# Mutating a minibinder against FliN

The target was the bacterial flagellar motor switch protein FliN.

Target sequence: MESKSGVKEEEMNFEELNEQRPAGPPRDLEFLLDIPLTVSVELGRTRMMIHDLLQLGQGSVVELDKLAGEPMEIYVNNRLIARGEVVVVNEKFGVRLTDIISPSERVRQLR

Starting binder sequence: GDISARLRVRARIDPEDDTVELTFILEIDGVTLADLEAGAFEPAQKQVSPNVSIEQRGDRFAVVFRRQ

Modelled complex:
């Protein structure tokens, strides 16, 4: 296996490898990579008295029960697709994946 | 690109002790499989609604209410 063919910069010459690396799906897998999805992550939970809930207002802070560095399950359409962590840095969220479930495995998880 | 986030809150009331359990779910729109394969992506902001933002305090997330 000598990676010295026409895909030397794209690390992937899709035209060249498309025929010898056919996923079960058609050659349109590349288009599926660009379809936007909604990802869901449970950040954590908290429990309080209903009275306290009614008192929440400006300046209230509620701490969640999960550790921020704790691996979290990342879902699309209620299916687990990855694991990772959510990090808040400088006014932005960051999501860093630590275990990405392959496209083939995601399909099997529908079972 | 077009990655944005919103906060969804689910409440479960426990009538036996007048408590509520709130589950905070971050929903992130516009994520592609390419983003997932890249292994990281950033929603635009941590304030996910007009009245609520998510902050990291120490090693935990916290929900900060800014209500108007």
């Amino acid at each position: 296996m000598e990676s010295k063919s026409g895909v030397k910069e794209e690390e992937m010459n899709f035209e060249e490898l498309n025929e010898q690396r056919p996923a079960g799906p058609p050659r349109d897998l590349e288009f599926l990579l660009d379809i936007p999805l909604t990802v869901s992550v449970e950040l954590g939970r908290t429990r309080m008295m209903i009275h306290d809930l009614l008192q929440l207002g400006q300046g209230s802070v509620v701490e969640l029960d999960k550790l921020a560095g704790e691996p979290m399950e990342i879902y699309v359409n209620n299916r687990l697709i990855a694991r990772g962590e959510v990090v808040v840095v400088n006014e932005k969220f960051g999501v860093r994946l630590t275990d990405i479930i392959s496209p083939s495995e995601r399909v099997r998880q529908l079972r | 690109g077009d990655i944005s986030a919103r906060l969804r809150v689910r409440a479960r009331i426990d009538p036996e002790d007048d408590t509520v359990e709130l589950t905070f779910i971050l929903e992130i729109d516009g994520v592609t499989l390419a983003d997932l394969e890249a292994g990281a992506f950033e929603p635009a902001q941590k304030q996910v609604s007009p009245n609520v933002s998510i902050e990291q305090r120490g090693d935990r997330f916290a929900v900060v209410f800014r209500r108007q």

Every structure here was computed, and every binding outcome is a prediction from those models rather than a measurement.

## The binder's loops and fourth strand

The first candidate was G39V+Q56L. The binder's loop residue G39 made a backbone hydrogen bond with target L97, and Q56, on strand 3, rested against target A68. The pair was predicted to impair binding. Both replacements only grazed the target, and the backbone bond disappeared, perhaps because the loop needed glycine's flexibility.

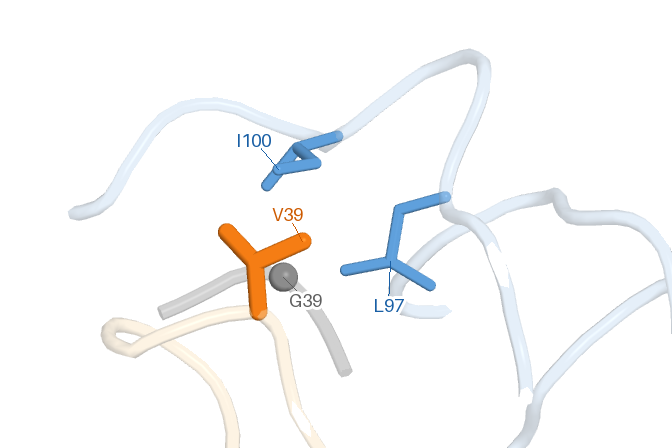
G39V near target L97 and I100, with the old side chain gray, the new one orange and target residues blue. Only one of the repeated predictions is pictured each time, with dashes for its possible hydrogen bonds; a bond that most other predictions lack is treated as absent in the text.

In K46L+F61L, the loop lysine had touched target E91 and F93, while F61, on strand 4, filled a hydrophobic patch including target L43, M72, V86 and V88. Predicted binding was unchanged, and the starting design remained the incumbent. Binder L46 bonded to the backbone of target F93, and L61 packed only against target M72, so the ring's broad coverage seemed dispensable.

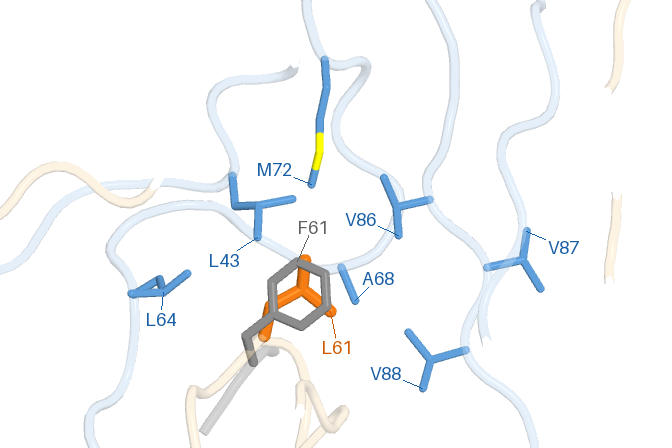
F61L among target L43, L64, M72, V86 and V88.

Next came E37A+F41K+A62T. Binder E37 and A62 hardly reached the target, whereas F41 lay against target V95 and bonded to its backbone. This was a poorer predicted binder. T62 met target E63, but K41 held no lasting contact and binder G39 lost its bond. A charge probably suited this hydrophobic spot badly.

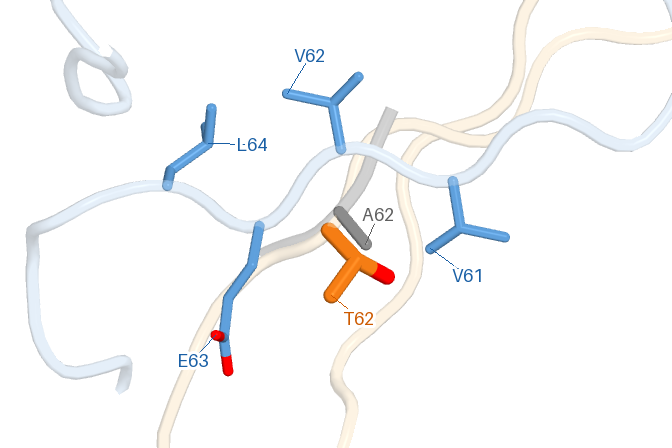
A62T beside target V61, V62, E63 and L64.

R60M+F61R changed the same strand 4 phenylalanine and its neighbor, which lay along target E63, D65 and L67. The model found the pair harmless, though no improvement. M60 covered similar ground, while R61 packed against target L43 and M72 and hydrogen-bonded to nearby backbone. Arginine's long stem and polar tip may have compensated for the ring.

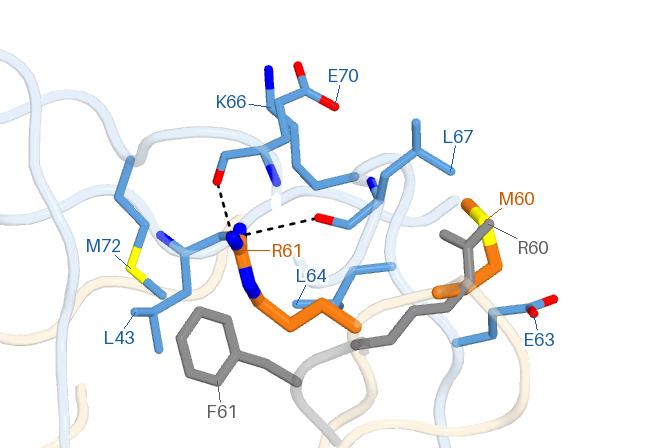
F61R and R60M with target L43, E63, L64, K66, L67 and M72.

## The paired strands and the helix

L26R+E27F+L36E altered strand 2 and the helix. Binder L26 paired with the backbone of target V41 and packed against target L43 and F93. E27 skimmed target T38 to S40, and L36 sat against target I81 and L97. The predicted loss was large, and the model could not place the binder reliably. Charging two hydrophobic contacts was a plausible cause.

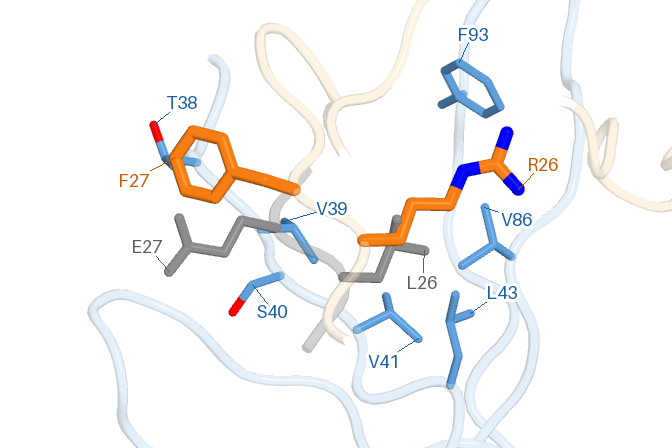
L26R and E27F near target T38, S40, V41, L43 and F93.

In I28P+F41Y+R67Y, binder I28 had been backbone-bonded to target V39, F41 had held target V95, and R67 had brushed target Q58. The candidate was far less likely to bind, by the model. Y67 packed against target Q58, but Y41 left target V95, and hydrogen bonds vanished at binder positions 28 to 30. Proline lacks a backbone NH and may have broken the strand pairing.

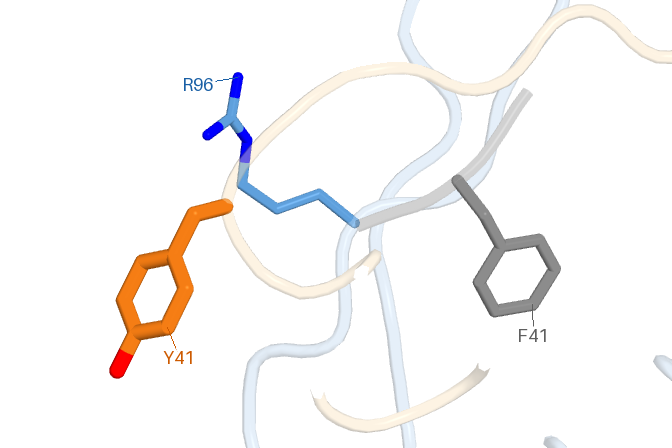
F41Y near target R96, with the old binder overlaid on the new pose.

E27H+F65V replaced the lightly engaged glutamate and a strand 4 ring that lay against target L56, S60 and V62. It was predicted to improve binding and became the incumbent. H27 packed against target T38 and hydrogen-bonded to target S40. V65 kept the backbone bonds to target G59 and S60 and touched target G57. The added bond or valine's preference for strands could have helped.

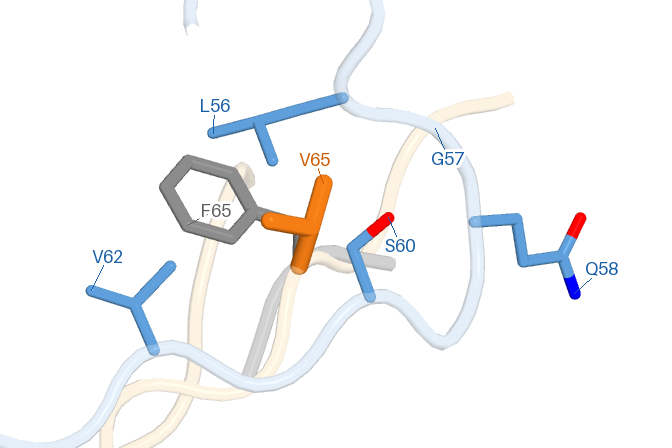
F65V beside target L56, G57, S60 and V62.

H27E+D29T+Q45D reverted that histidine, replaced an aspartate hydrogen-bonded to target T38, and changed a loop glutamine that grazed target E91 and K92. The result was a predicted loss. E27 made only glancing contact, T29 touched target T38 without the bond, and D45 sat near target E91. Lost hydrogen bonds or neighboring negative charges might have been responsible.

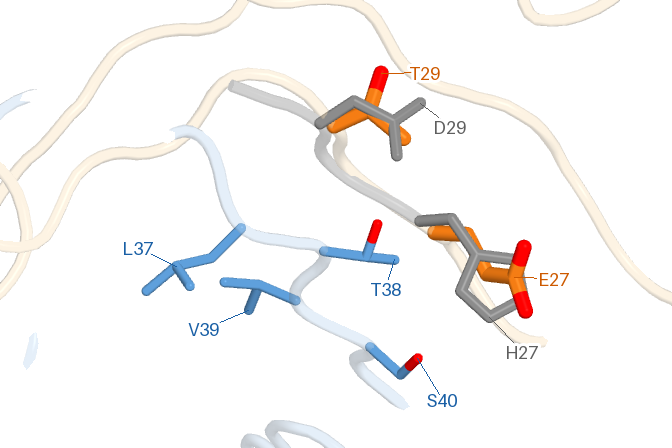
H27E and D29T opposite target L37, T38, V39 and S40.

I25S+V64I involved two marginal strand residues, the first near target S40 to E42 and the second near target S60 and V61. Predicted binding held level, and the incumbent stayed. Both replacements remained peripheral. Binder H27 lost its hydrogen bond, suggesting that it was not essential.

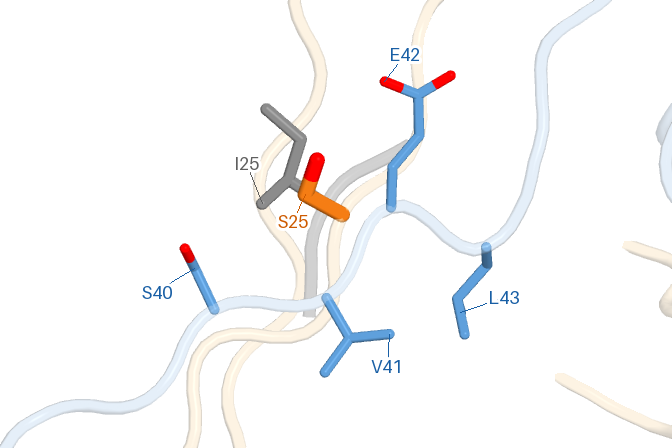
I25S beside target S40, V41, E42 and L43.

In E21R+L36F+V64S, binder E21 had formed salt bridges with target R45 and R47, L36 had contacted target I81 and L97, and V64 had contributed little contact. The set was predicted to be harmful. F36 additionally reached target V39 and I74, and S64 stayed peripheral. R21 put positive charge beside both target arginines, making repulsion a likely contributor.

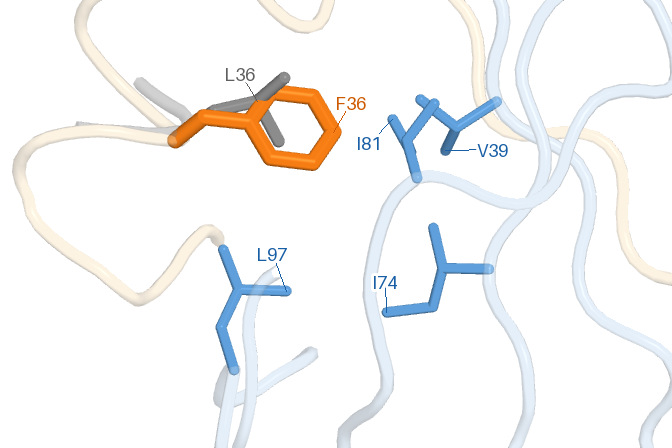
L36F among target V39, I74, I81 and L97, with the old binder overlaid on the new pose.

L26D+R67Y changed the leucine against target L43 and F93 and the arginine at the edge of target Q58. This was a much poorer predicted binder. D26 kept its backbone bond but lost target F93, while Y67 again met target Q58. A carboxylate among hydrophobic residues was probably costly, although R67Y had now accompanied two large predicted losses and could not be cleared.

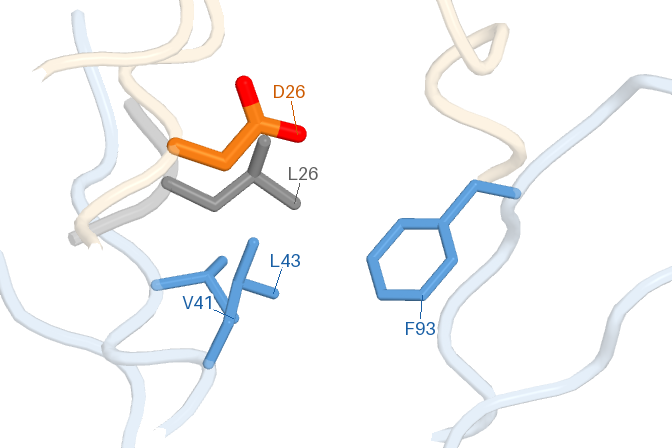
L26D near target V41, L43 and F93, with the old binder overlaid on the new pose.

## The helix and its surroundings

L36K+A40G replaced the helix leucine against target I81 and L97 and a loop alanine that brushed target V95 and R96. It was predicted to impair binding severely. Neither new residue held a contact, and binder L33, G39 and F41 lost backbone bonds. An unfavorable charge, a looser loop or both may have dislodged the segment.

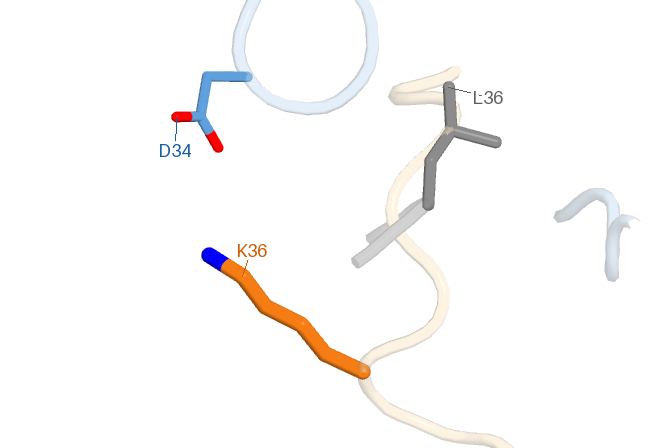
L36K with target D34, the old binder overlaid on the new pose.

L36Y+I54V enlarged that leucine and shortened a strand 3 isoleucine that touched target L43 and F93. By the model, the candidate was less likely to bind. Yet V54 kept both partners, and Y36 hydrogen-bonded to the backbone of target I81 and I101. Binder L33 lost target L37, so the larger ring may have shifted the helix.

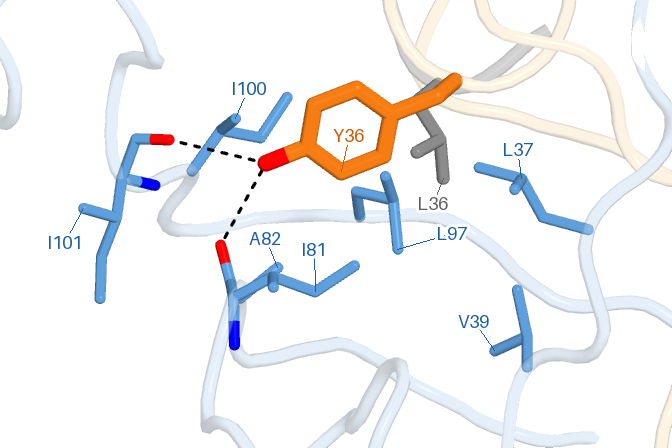
L36Y among target I81, L97, I100 and I101.

In L33F+D59S+R67H, the binder's helix residue L33 had packed against target L33 and L37, loop residue D59 had touched target L67 and A68, and R67 had grazed target Q58. A predicted loss followed. F33 kept its partners, S59 lost target L67, H67 met target G57, and binder I54 left target F93. These modest shifts offered no clear explanation.

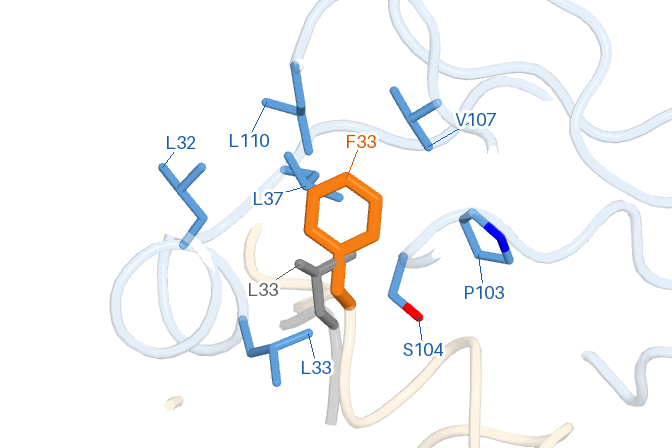
L33F near target L32, L33, L37 and V107.

## The third strand and the interface edges

H27E+S53R+Q56R removed the histidine at target T38 and S40 and changed two strand 3 residues. Binder S53 had skimmed target E91, and Q56 had touched target A68 and bonded to the backbone of target V88. The combination was a predicted gain and became the incumbent. E27 again barely engaged, R53 packed against target E91, and R56 kept target A68 without the hydrogen bond. Positive charge near that glutamate may have helped, though no mutation was tested alone.

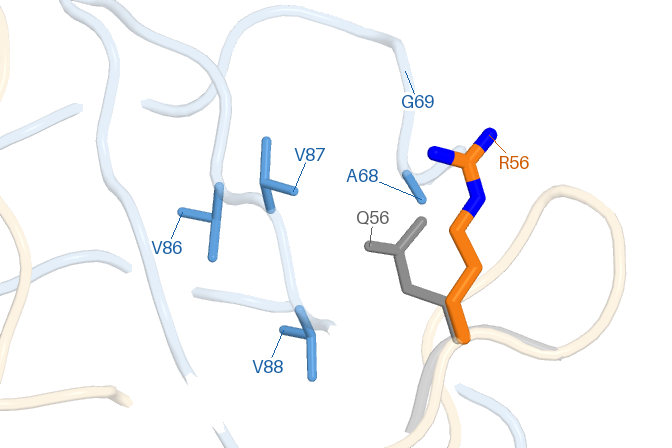
Q56R near target A68, G69, V86 and V88.

S4T+D29T changed a strand 1 serine with no stable target contact and the aspartate bonded to target T38. The pair was predicted to be harmless but no better, leaving the incumbent in place. T4 stayed out of contact and T29 lost the hydrogen bond, which therefore seemed expendable.

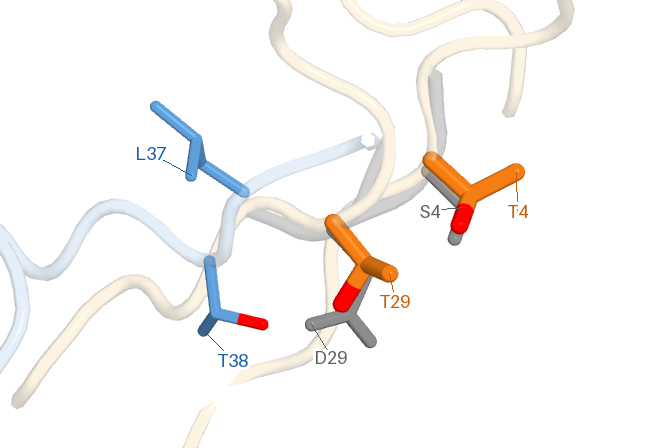
D29T and S4T, with target L37 and T38.

In T19Y+R60M, the strand 2 threonine had hydrogen-bonded to target R47 and packed against target M48 and M49, while binder R60 had contacted target E63, D65 and L67. The predicted loss was large. Y19 packed without the hydrogen bond, M60 retained only target L67, and binder E21 lost its bridge to target R47. Since R60M had been tolerated alongside F61R, suspicion fell on the bulky tyrosine, though the backgrounds differed.

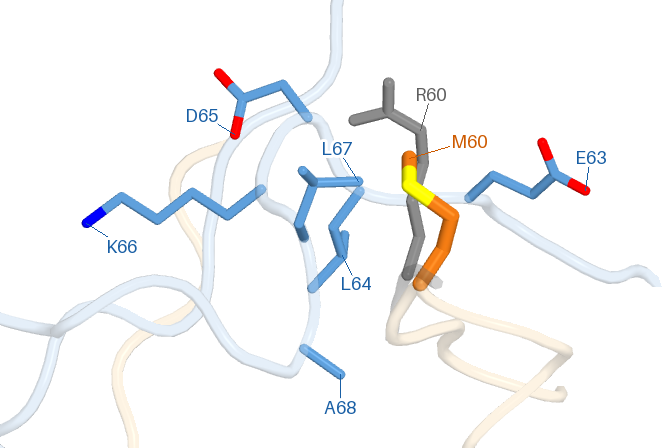
R60M beside target E63, D65, K66 and L67.

## What FliN asks of a binder

The best design carried S53R+Q56R+F65V, with position 27 back at glutamate, and was a far better predicted binder than the start.

Final binder sequence: GDISARLRVRARIDPEDDTVELTFILEIDGVTLADLEAGAFEPAQKQVSPNVRIERRGDRFAVVVRRQ

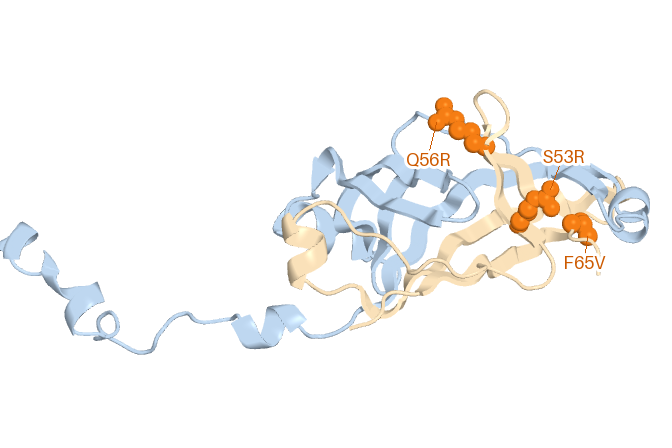
The final complex, with the target pale blue, the binder pale orange and side chains differing from the start as orange spheres.

The predictions favor unbroken backbone pairing of binder strand 2 with target L37 to I50, and of strand 4 with target G59 to L64. They favor hydrophobic anchors on that framework: binder L26 and I54 against target L43 and F93, L36 against target I81 and L97, and F41 against target V95, with glycine kept at binder position 39.

Near target R45 and R47, they favor a small polar residue at binder position 19 and an acid at 21. The best design also had valine at 65 and arginines at 53 and 56, while binder positions 25, 29 and 61 tolerated substitution.

The predictions argue against charges at the hydrophobic anchors, aromatic rings at position 36, proline in the paired strand and positive charge facing the target's arginines. Because the mutations came in groups, each of these preferences remains an inference.